Biochemist: The target is bL21, a protein of the bacterial large ribosomal subunit. Its sequence is: MEKKAVIKTGGKQYLVEPGALLTIEKLDGSETMEEGGSISFDEVLMVLDGDEPKVGTPTVEGASVSATFLGNGRNKKVETLKYKSKSNYQKRYGHKQPHSKVRIEAIK

Our starting antibody Fv is: VH: QITLKESGPTLVKPTQTLTLTCTFSGFSLALSKGNSSWIRQPPGKALEWLALILANGKTLNNPSLKSRLTVTKDTSKNQVVLTMTNMDPVDTATYYCAREGSRFHLQYWGQGTLVTVSS VL: DIQMTQSPSSLSTSVGDRVTITCRASQGIDDFLAWYQQKPGKAPKLLIYEADSLQSGVASRFSGSGSGTDFTFTISSLQPEDVATYFCQQQQDPPWTFGQGTKLEIK

Modelled complex:
């Protein structure tokens, strides 16, 4: 069983594991960040390591998740919304929201 | 310009340990940030990801083979090494090393080496 | 593990035809999907990454689309040199699994 964590960033939560790729809310200050740069997520809400999870109140003290910044972008897809729900459901599939892509390196 | 080449035995007996070396040319493992993978393909079947070695030297193994796989990196030789224990005829496959380009996709592949596991 | 299911498993069409191959993930993978071309005896060649981004040096007749669980790979006008097996691969969560492949032939 691989170690996992729940992080909070940009007002959203993500379940992560080492090696995983994520699209997350755009990181503050990432416009000047170089691809391949190191980042750390310090708001760790839960750590899943073996049988018993560590649950934060609200964060797990001393826990962090390291990652590699891969670049910024926007959501590319709107296929599900194109026939009925475009105006009412843009968030689901059609938001052209700024995003950051990262690779999870380690859960500490 | 960037090339990868797998080397090692092409025939192993059941229960033996396989060691394959991927040698990189055209760039330096010590200085690059990309990750490297080992992937295999049994004759006529789908590709199977075996293991990843991260830029920092940590490894991730396919859980189905986790206890059998060891991946190491020797930056002084510009090499990544796969060791796979307790080989069985079902492990007969072409073994590839591959490396990420700029966006975490496997842009660079070696030509592959067929490893046959037979008595 | 995320299972990748390709359809069809094989396809035989004529030069100039439009080719469509699909790939379905057993769970959402965002746009973290790649398409590869593999000719007999050769290593896979990356064609499409991030579902719809064309790799540098790849012909513009190749394209991809989709997100979430359903993805499509298209060759707009089949050429003789496109005879190969095509694979998708999810790249979101390890183990990074491949589809079983689609063998493409010319009539």
């Amino acid at each position: 069983m691989e170690k996992k964590a729940v992080i909070k960033t940009g007002g959203k939560q993500y379940l992560v594991e080492p090696g995983a790729l994520l699209t997350i809310e755009k990181l503050d200050g990432s416009e000047t960040m170089e691809e391949g740069g190191s980042i750390s997520f310090d708001e760790v809400l839960m750590v899943l390591d073996g049988d018993e999870p560590k649950v934060g109140t609200p964060t797990v003290e001393g826990a962090s998740v390291s990652a590699t910044f891969l670049g910024n972008g926007r959501n590319k897809k709107v296929e599900t919304l194109k026939y009925k729900s475009k105006s009412n459901y843009q968030k689901r599939y059609g938001h052209k929201q700024p995003h950051s892509k990262v690779r999870i390196e380690a859960i500490k | 310009q960037i090339t990868l080449k797998e080397s090692g035995p092409t025939l192993v007996k059941p229960t033996q340990t396989l060691t394959l070396t991927c040698t990189f040319s055209g760039f330096s493992l010590a200085l690059s940030k990309g990750n490297s993978s080992w992937i295999r393909q049994p004759p006529g079947k789908a590709l199977e990801w075996l293991a990843l070695i991260l830029a920092n030297g940590k490894t991730l193994n396919n859980p189905s083979l986790k206890s059998r796989l060891t991946v190491t990196k020797d930056t002084s030789k510009n090499q990544v090494v796969l060791t796979m224990t307790n080989m069985d005829p079902v492990d007969t496959a072409t073994y590839y090393c591959a490396r990420e380009g700029s966006r975490f996709h496997l842009q660079y592949w070696g030509q592959g080496t067929l490893v046959t596991v037979s008595s | 593990d995320i299972q990748m299911t390709q359809s069809p498993s094989s396809l035989s069409t004529s030069v100039g035809d439009r080719v469509t191959i699909t790939c379905r993930a057993s769970q959402g993978i965002d746009d973290f999907l790649a398409w590869y071309q593999q000719k007999p005896g050769k290593a896979p060649k990356l064609l499409i990454y991030e579902a719809d981004s064309l790799q540098s040096g790849v012909a513009s007749r190749f394209s991809g689309s989709g997100s979430g669980t359903d993805f499509t790979f298209t060759i707009s006008s089949l050429q003789p040199e496109d005879v190969a097996t095509y694979f998708c691969q999810q790249q979101q969560d390890p183990p990074w699994t491949f589809g079983q492949g689609t063998k493409l032939e010319i009539k």

Where does it sit?

Structural biologist: On several strands and their adjoining loops, where hydrophobic L21 and L70 lie among basic K76, K101 and R103 and acidic E2, E17 and E35. Target residues have no prefix, while H: and L: mark the antibody's heavy and light chains, each numbered sequentially. All structures and effects on binding here are computed predictions, not measurements.

Biochemist: Let's compare each round with the best design so far, the parent sequence. What does H:N35A do in CDR-H1?

Structural biologist: It is predicted to be strongly beneficial and is carried forward. Both side chains only graze target R103, so direct contact doesn't explain the gain. Elsewhere, H:K58 gains a salt bridge with E2 and contact with P18, and H:N56 hydrogen-bonds to the E105 backbone, although packing on G36 and L21 loosens. The smaller residue may let neighboring loops settle differently.

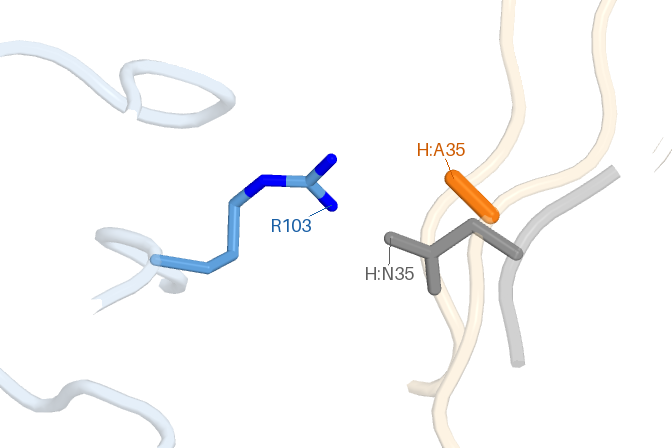
H:N35A beside target R103, with the old side chain gray, the new one orange and the target blue. Throughout, dashed lines are the polar contacts of just the one model drawn; some don't hold up in repeat predictions, and the text doesn't count them.

Biochemist: What about H:L54Y in CDR-H2?

Structural biologist: It underperforms by a wide margin in silico. Leucine rests against E105, and tyrosine reaches target R103 as well, but the new H:N56 and H:K58 interactions disappear. The bulky ring probably displaces the rest of the loop.

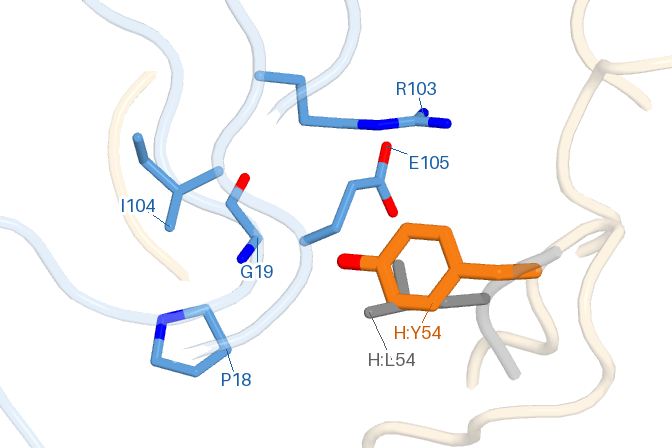
H:L54Y with target P18, G19, R103, I104 and E105.

Biochemist: And L:Q92L in CDR-L3?

Structural biologist: That variant is predicted to bind worse. The glutamine's backbone hydrogen-bonds to the backbone of L21, whereas leucine merely brushes A20 and L21. The salt bridge from H:K58 to E2 also goes. Leucine has the same backbone groups, so I suspect a change in how the loop sits.

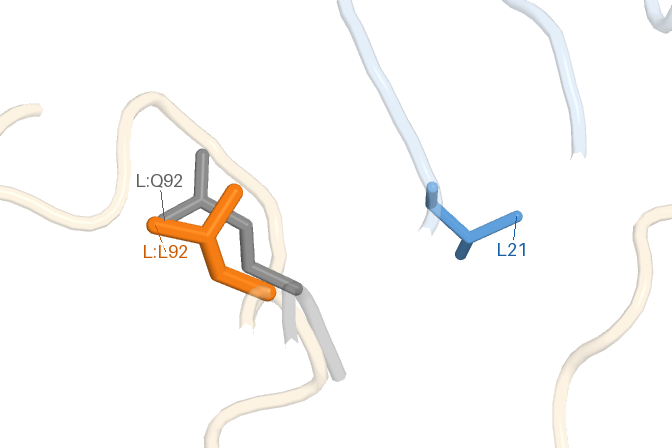
L:Q92L beside target L21.

Biochemist: How does L:Q92V fare together with H:K33T in CDR-H1?

Structural biologist: The pair is predicted to be strongly deleterious. Threonine settles against G36, where lysine only skims G36 and S38. Valine loses the backbone bond to L21, and H:L60 comes away from E2. A beta-branched residue may distort CDR-L3, but neither substitution can be blamed alone.

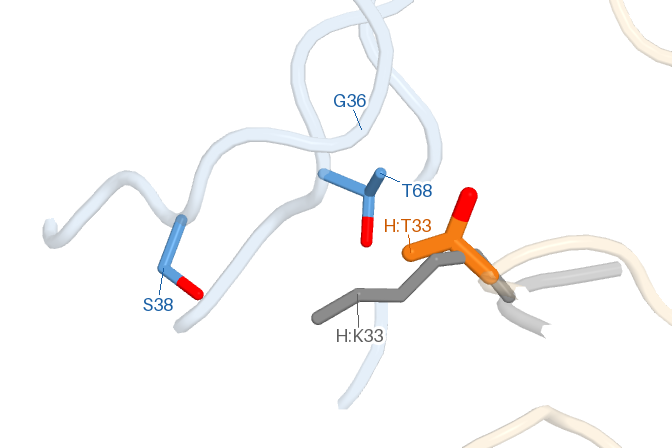
H:K33T with target G36, S38 and T68.

Biochemist: What happens with H:F104Y in CDR-H3?

Structural biologist: It underperforms the parent sequence in silico. Phenylalanine lies against target T68, L70 and R103, while tyrosine lies against L21 and L70. CDR-H2 also loses contacts with E2 and the E105 backbone. Accommodating the polar hydroxyl may move the ring and disturb the heavy chain's fit.

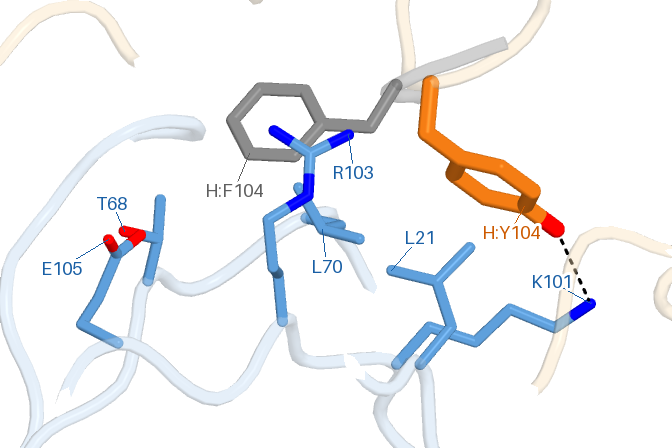
H:F104Y among target L21, T68, L70, K101, R103 and E105.

Biochemist: And H:S102G in the same loop?

Structural biologist: It is predicted to be deleterious. Serine hydrogen-bonds to E35, and glycine makes no lasting contact. A small hydroxyl suits that carboxylate, so its removal plausibly explains the loss.

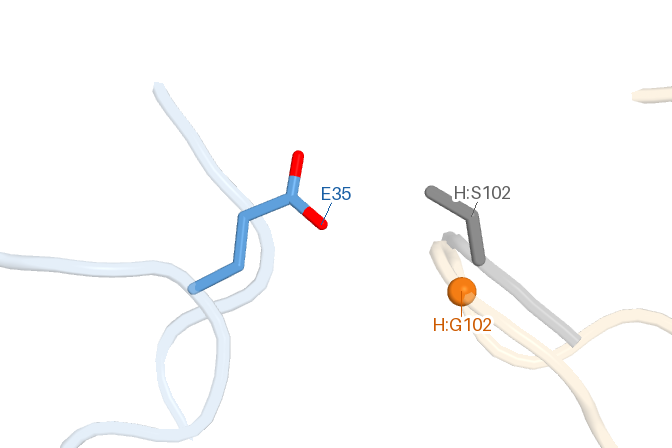
H:S102G beside target E35.

Biochemist: What does L:D52E do in CDR-L2?

Structural biologist: It is predicted to be neutral, so aspartate stays. Both acids make only glancing contact with K76 here, and the extra length brings no evident advantage.

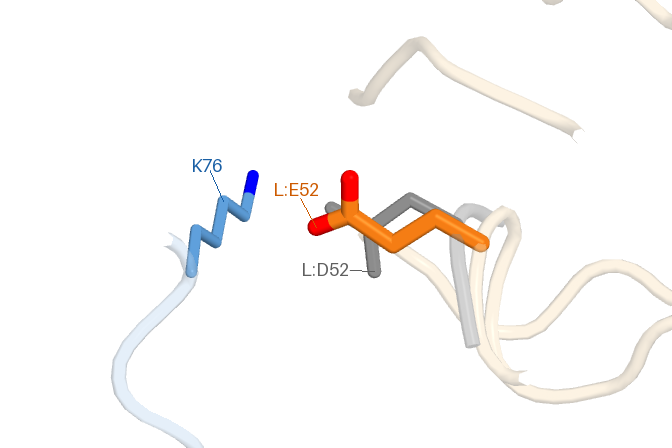
L:D52E beside target K76.

Biochemist: How about L:P94T in CDR-L3?

Structural biologist: It outperforms in silico and joins H:N35A in the parent sequence. Proline rests on G19, whereas threonine has no consistent target contact, but L:Q91 now meets L21. Releasing proline's backbone constraint may let the loop fit that hydrophobic residue better.

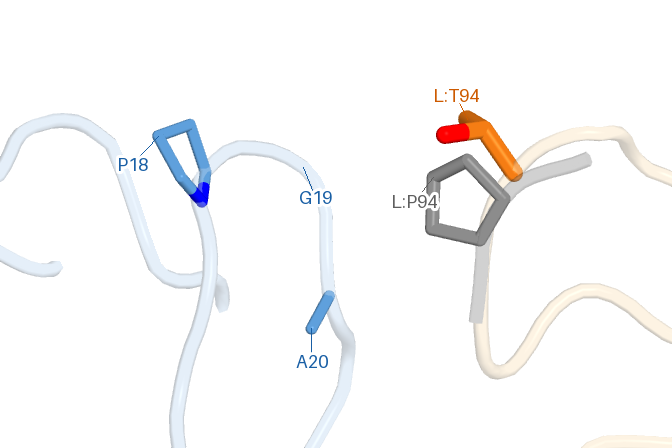
L:P94T with target P18, G19 and A20.

Biochemist: What comes of L:D30N in CDR-L1?

Structural biologist: The variant is predicted to bind worse. Aspartate hydrogen-bonds to T23, which asparagine hardly reaches. H:S102 and H:R103 also lose hydrogen bonds to E35, and new contacts, including a salt bridge from H:R103 to E35, apparently don't compensate. The cost could arise at either place.

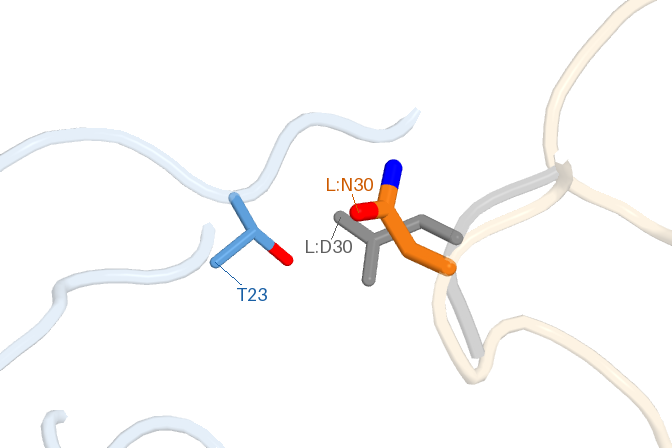
L:D30N beside target T23.

Biochemist: And L:F32E in CDR-L1 with L:Q91W in CDR-L3?

Structural biologist: Together they are predicted to be strongly deleterious, and the antibody adopts a different pose. Phenylalanine covers L21, L22 and K101, while glutamate offers only a salt bridge to K101. Tryptophan gives up the glutamine's contact with L21 and just grazes K101. An ion pair seems a poor replacement for that nonpolar packing, though the two effects aren't separable.

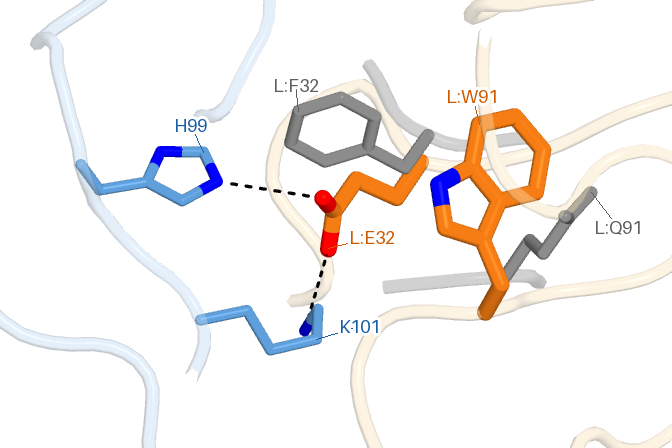
L:F32E and L:Q91W near target H99 and K101, with the old binder laid onto the new pose.

Biochemist: What about H:K58W in CDR-H2 with H:S102K in CDR-H3?

Structural biologist: This design is predicted to bind far worse, and its pose shifts. Tryptophan leans on E105, abandoning the lysine's salt bridge with E2 and packing on P18. The new H:K102 scarcely meets E35 despite its complementary charge, so the serine's hydrogen bond is lost. Other CDR-H2 contacts go too, and either substitution could be responsible.

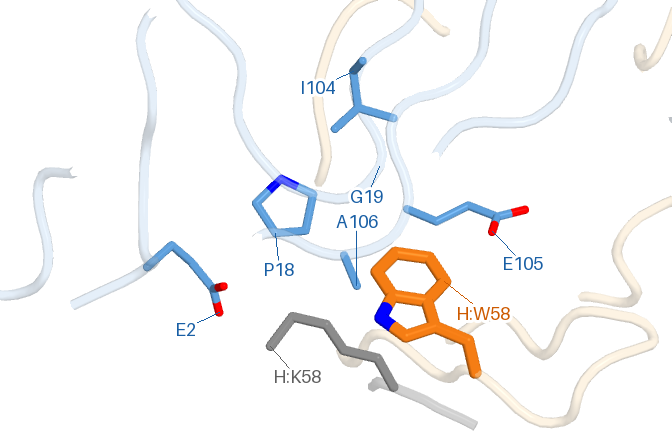
H:K58W with target E2, P18, G19, I104, E105 and A106.

Biochemist: How do H:N56G in CDR-H2 and L:D93L in CDR-L3 fare?

Structural biologist: The pair is predicted to be beneficial, and both enter the parent sequence. Aspartate sits close to the similarly charged E17, whereas leucine nestles against E17 and A20. Glycine gives up the asparagine's bond to the E105 backbone, while H:L60 gains contact with P18. Trading repulsion for packing is a plausible explanation, but the glycine may contribute too.

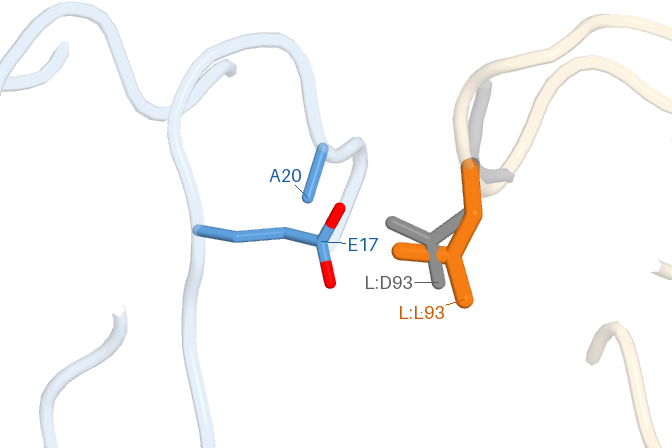
L:D93L with target E17 and A20.

Biochemist: What does L:D30S do in CDR-L1?

Structural biologist: It performs about like the parent sequence in silico, so aspartate remains. Serine, like asparagine, loses the hydrogen bond and only brushes T23. Although the background has changed, this suggests that neither the bond nor the charge alone explains the asparagine result.

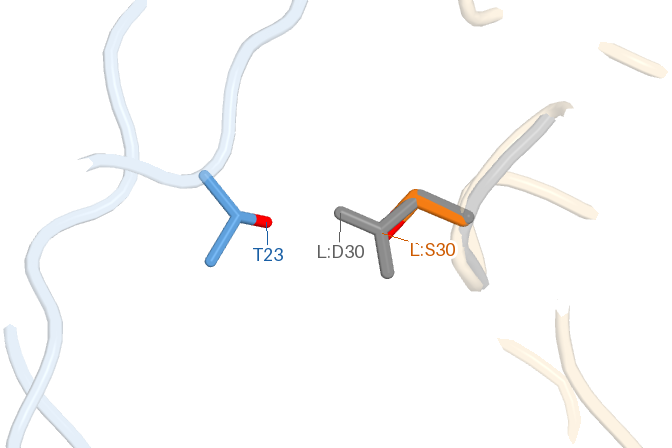
L:D30S beside target T23.

Biochemist: And L:L93I in CDR-L3?

Structural biologist: It is predicted to be neutral and isn't kept. Isoleucine retains the packing on E17 but not A20, and L:D52 loses a salt bridge it makes with K76 in the parent sequence. Neither lost contact appears decisive.

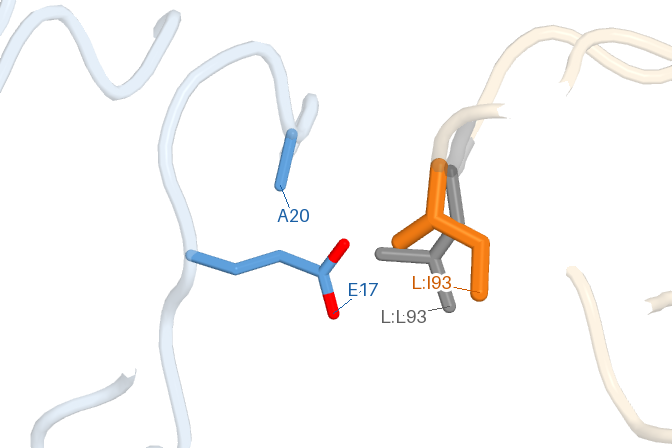
L:L93I with target E17 and A20.

Biochemist: What about L:Q92L with L:L93R in that loop?

Structural biologist: The variant is predicted to bind about as well, leaving the parent sequence unchanged. Arginine lies against E17 without a salt bridge and gives up A20. This time L:L92 preserves the backbone bond to L21, which suggests that the bond matters more than the glutamine side chain.

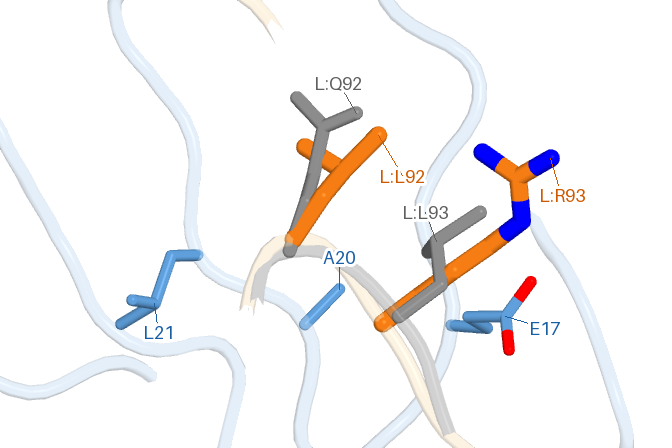
L:Q92L and L:L93R with target E17, A20 and L21.

Biochemist: Which design ranks highest overall?

Structural biologist: The one carrying H:N35A, H:N56G, L:D93L and L:P94T. It is predicted to bind far better than the start, with a confidently modelled interface. Its sequence is: VH: QITLKESGPTLVKPTQTLTLTCTFSGFSLALSKGASSWIRQPPGKALEWLALILAGGKTLNNPSLKSRLTVTKDTSKNQVVLTMTNMDPVDTATYYCAREGSRFHLQYWGQGTLVTVSS VL: DIQMTQSPSSLSTSVGDRVTITCRASQGIDDFLAWYQQKPGKAPKLLIYEADSLQSGVASRFSGSGSGTDFTFTISSLQPEDVATYFCQQQQLTPWTFGQGTKLEIK

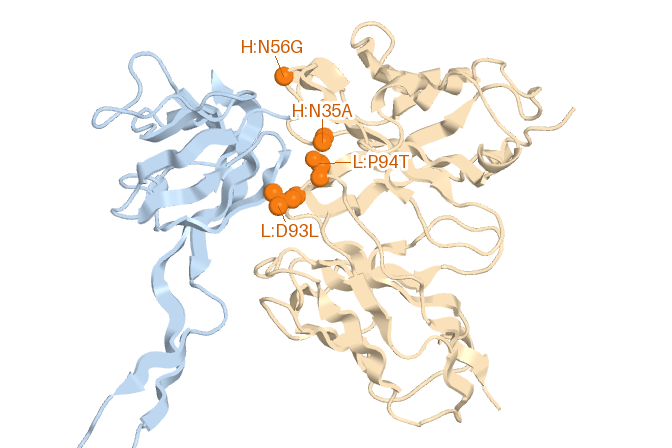
The final complex, with the target pale blue, the binder pale orange and side chains that differ from the start as orange spheres.

Biochemist: So what does this target want from a binder?

Structural biologist: The predictions favor aromatic packing surrounded by matched polar contacts. L:F32 covers L21, L22 and K101, and H:F104 covers L21, T68, L70 and target R103. Acidic L:D31 and L:E50 pair with K101, and H:E100 with target R103, although those three positions are untested. H:K58 supplies a positive charge for E2, H:S102 a small hydroxyl for E35, and L:Q92 a backbone partner for L21.

They also favor alanine at H:35 and threonine over proline at L:94, both apparently acting indirectly. Beside E17, leucine at L:93 is preferred to aspartate, at least alongside glycine at H:56, and isoleucine serves about as well. There is room for serine at L:30 and glutamate at L:52.

The predictions argue against tyrosine at H:54 or H:104, glycine at H:102 and asparagine at L:30. They likewise disfavor the combinations that replace L:F32 or H:K58, and changes that pull the CDR-L3 backbone away from L21.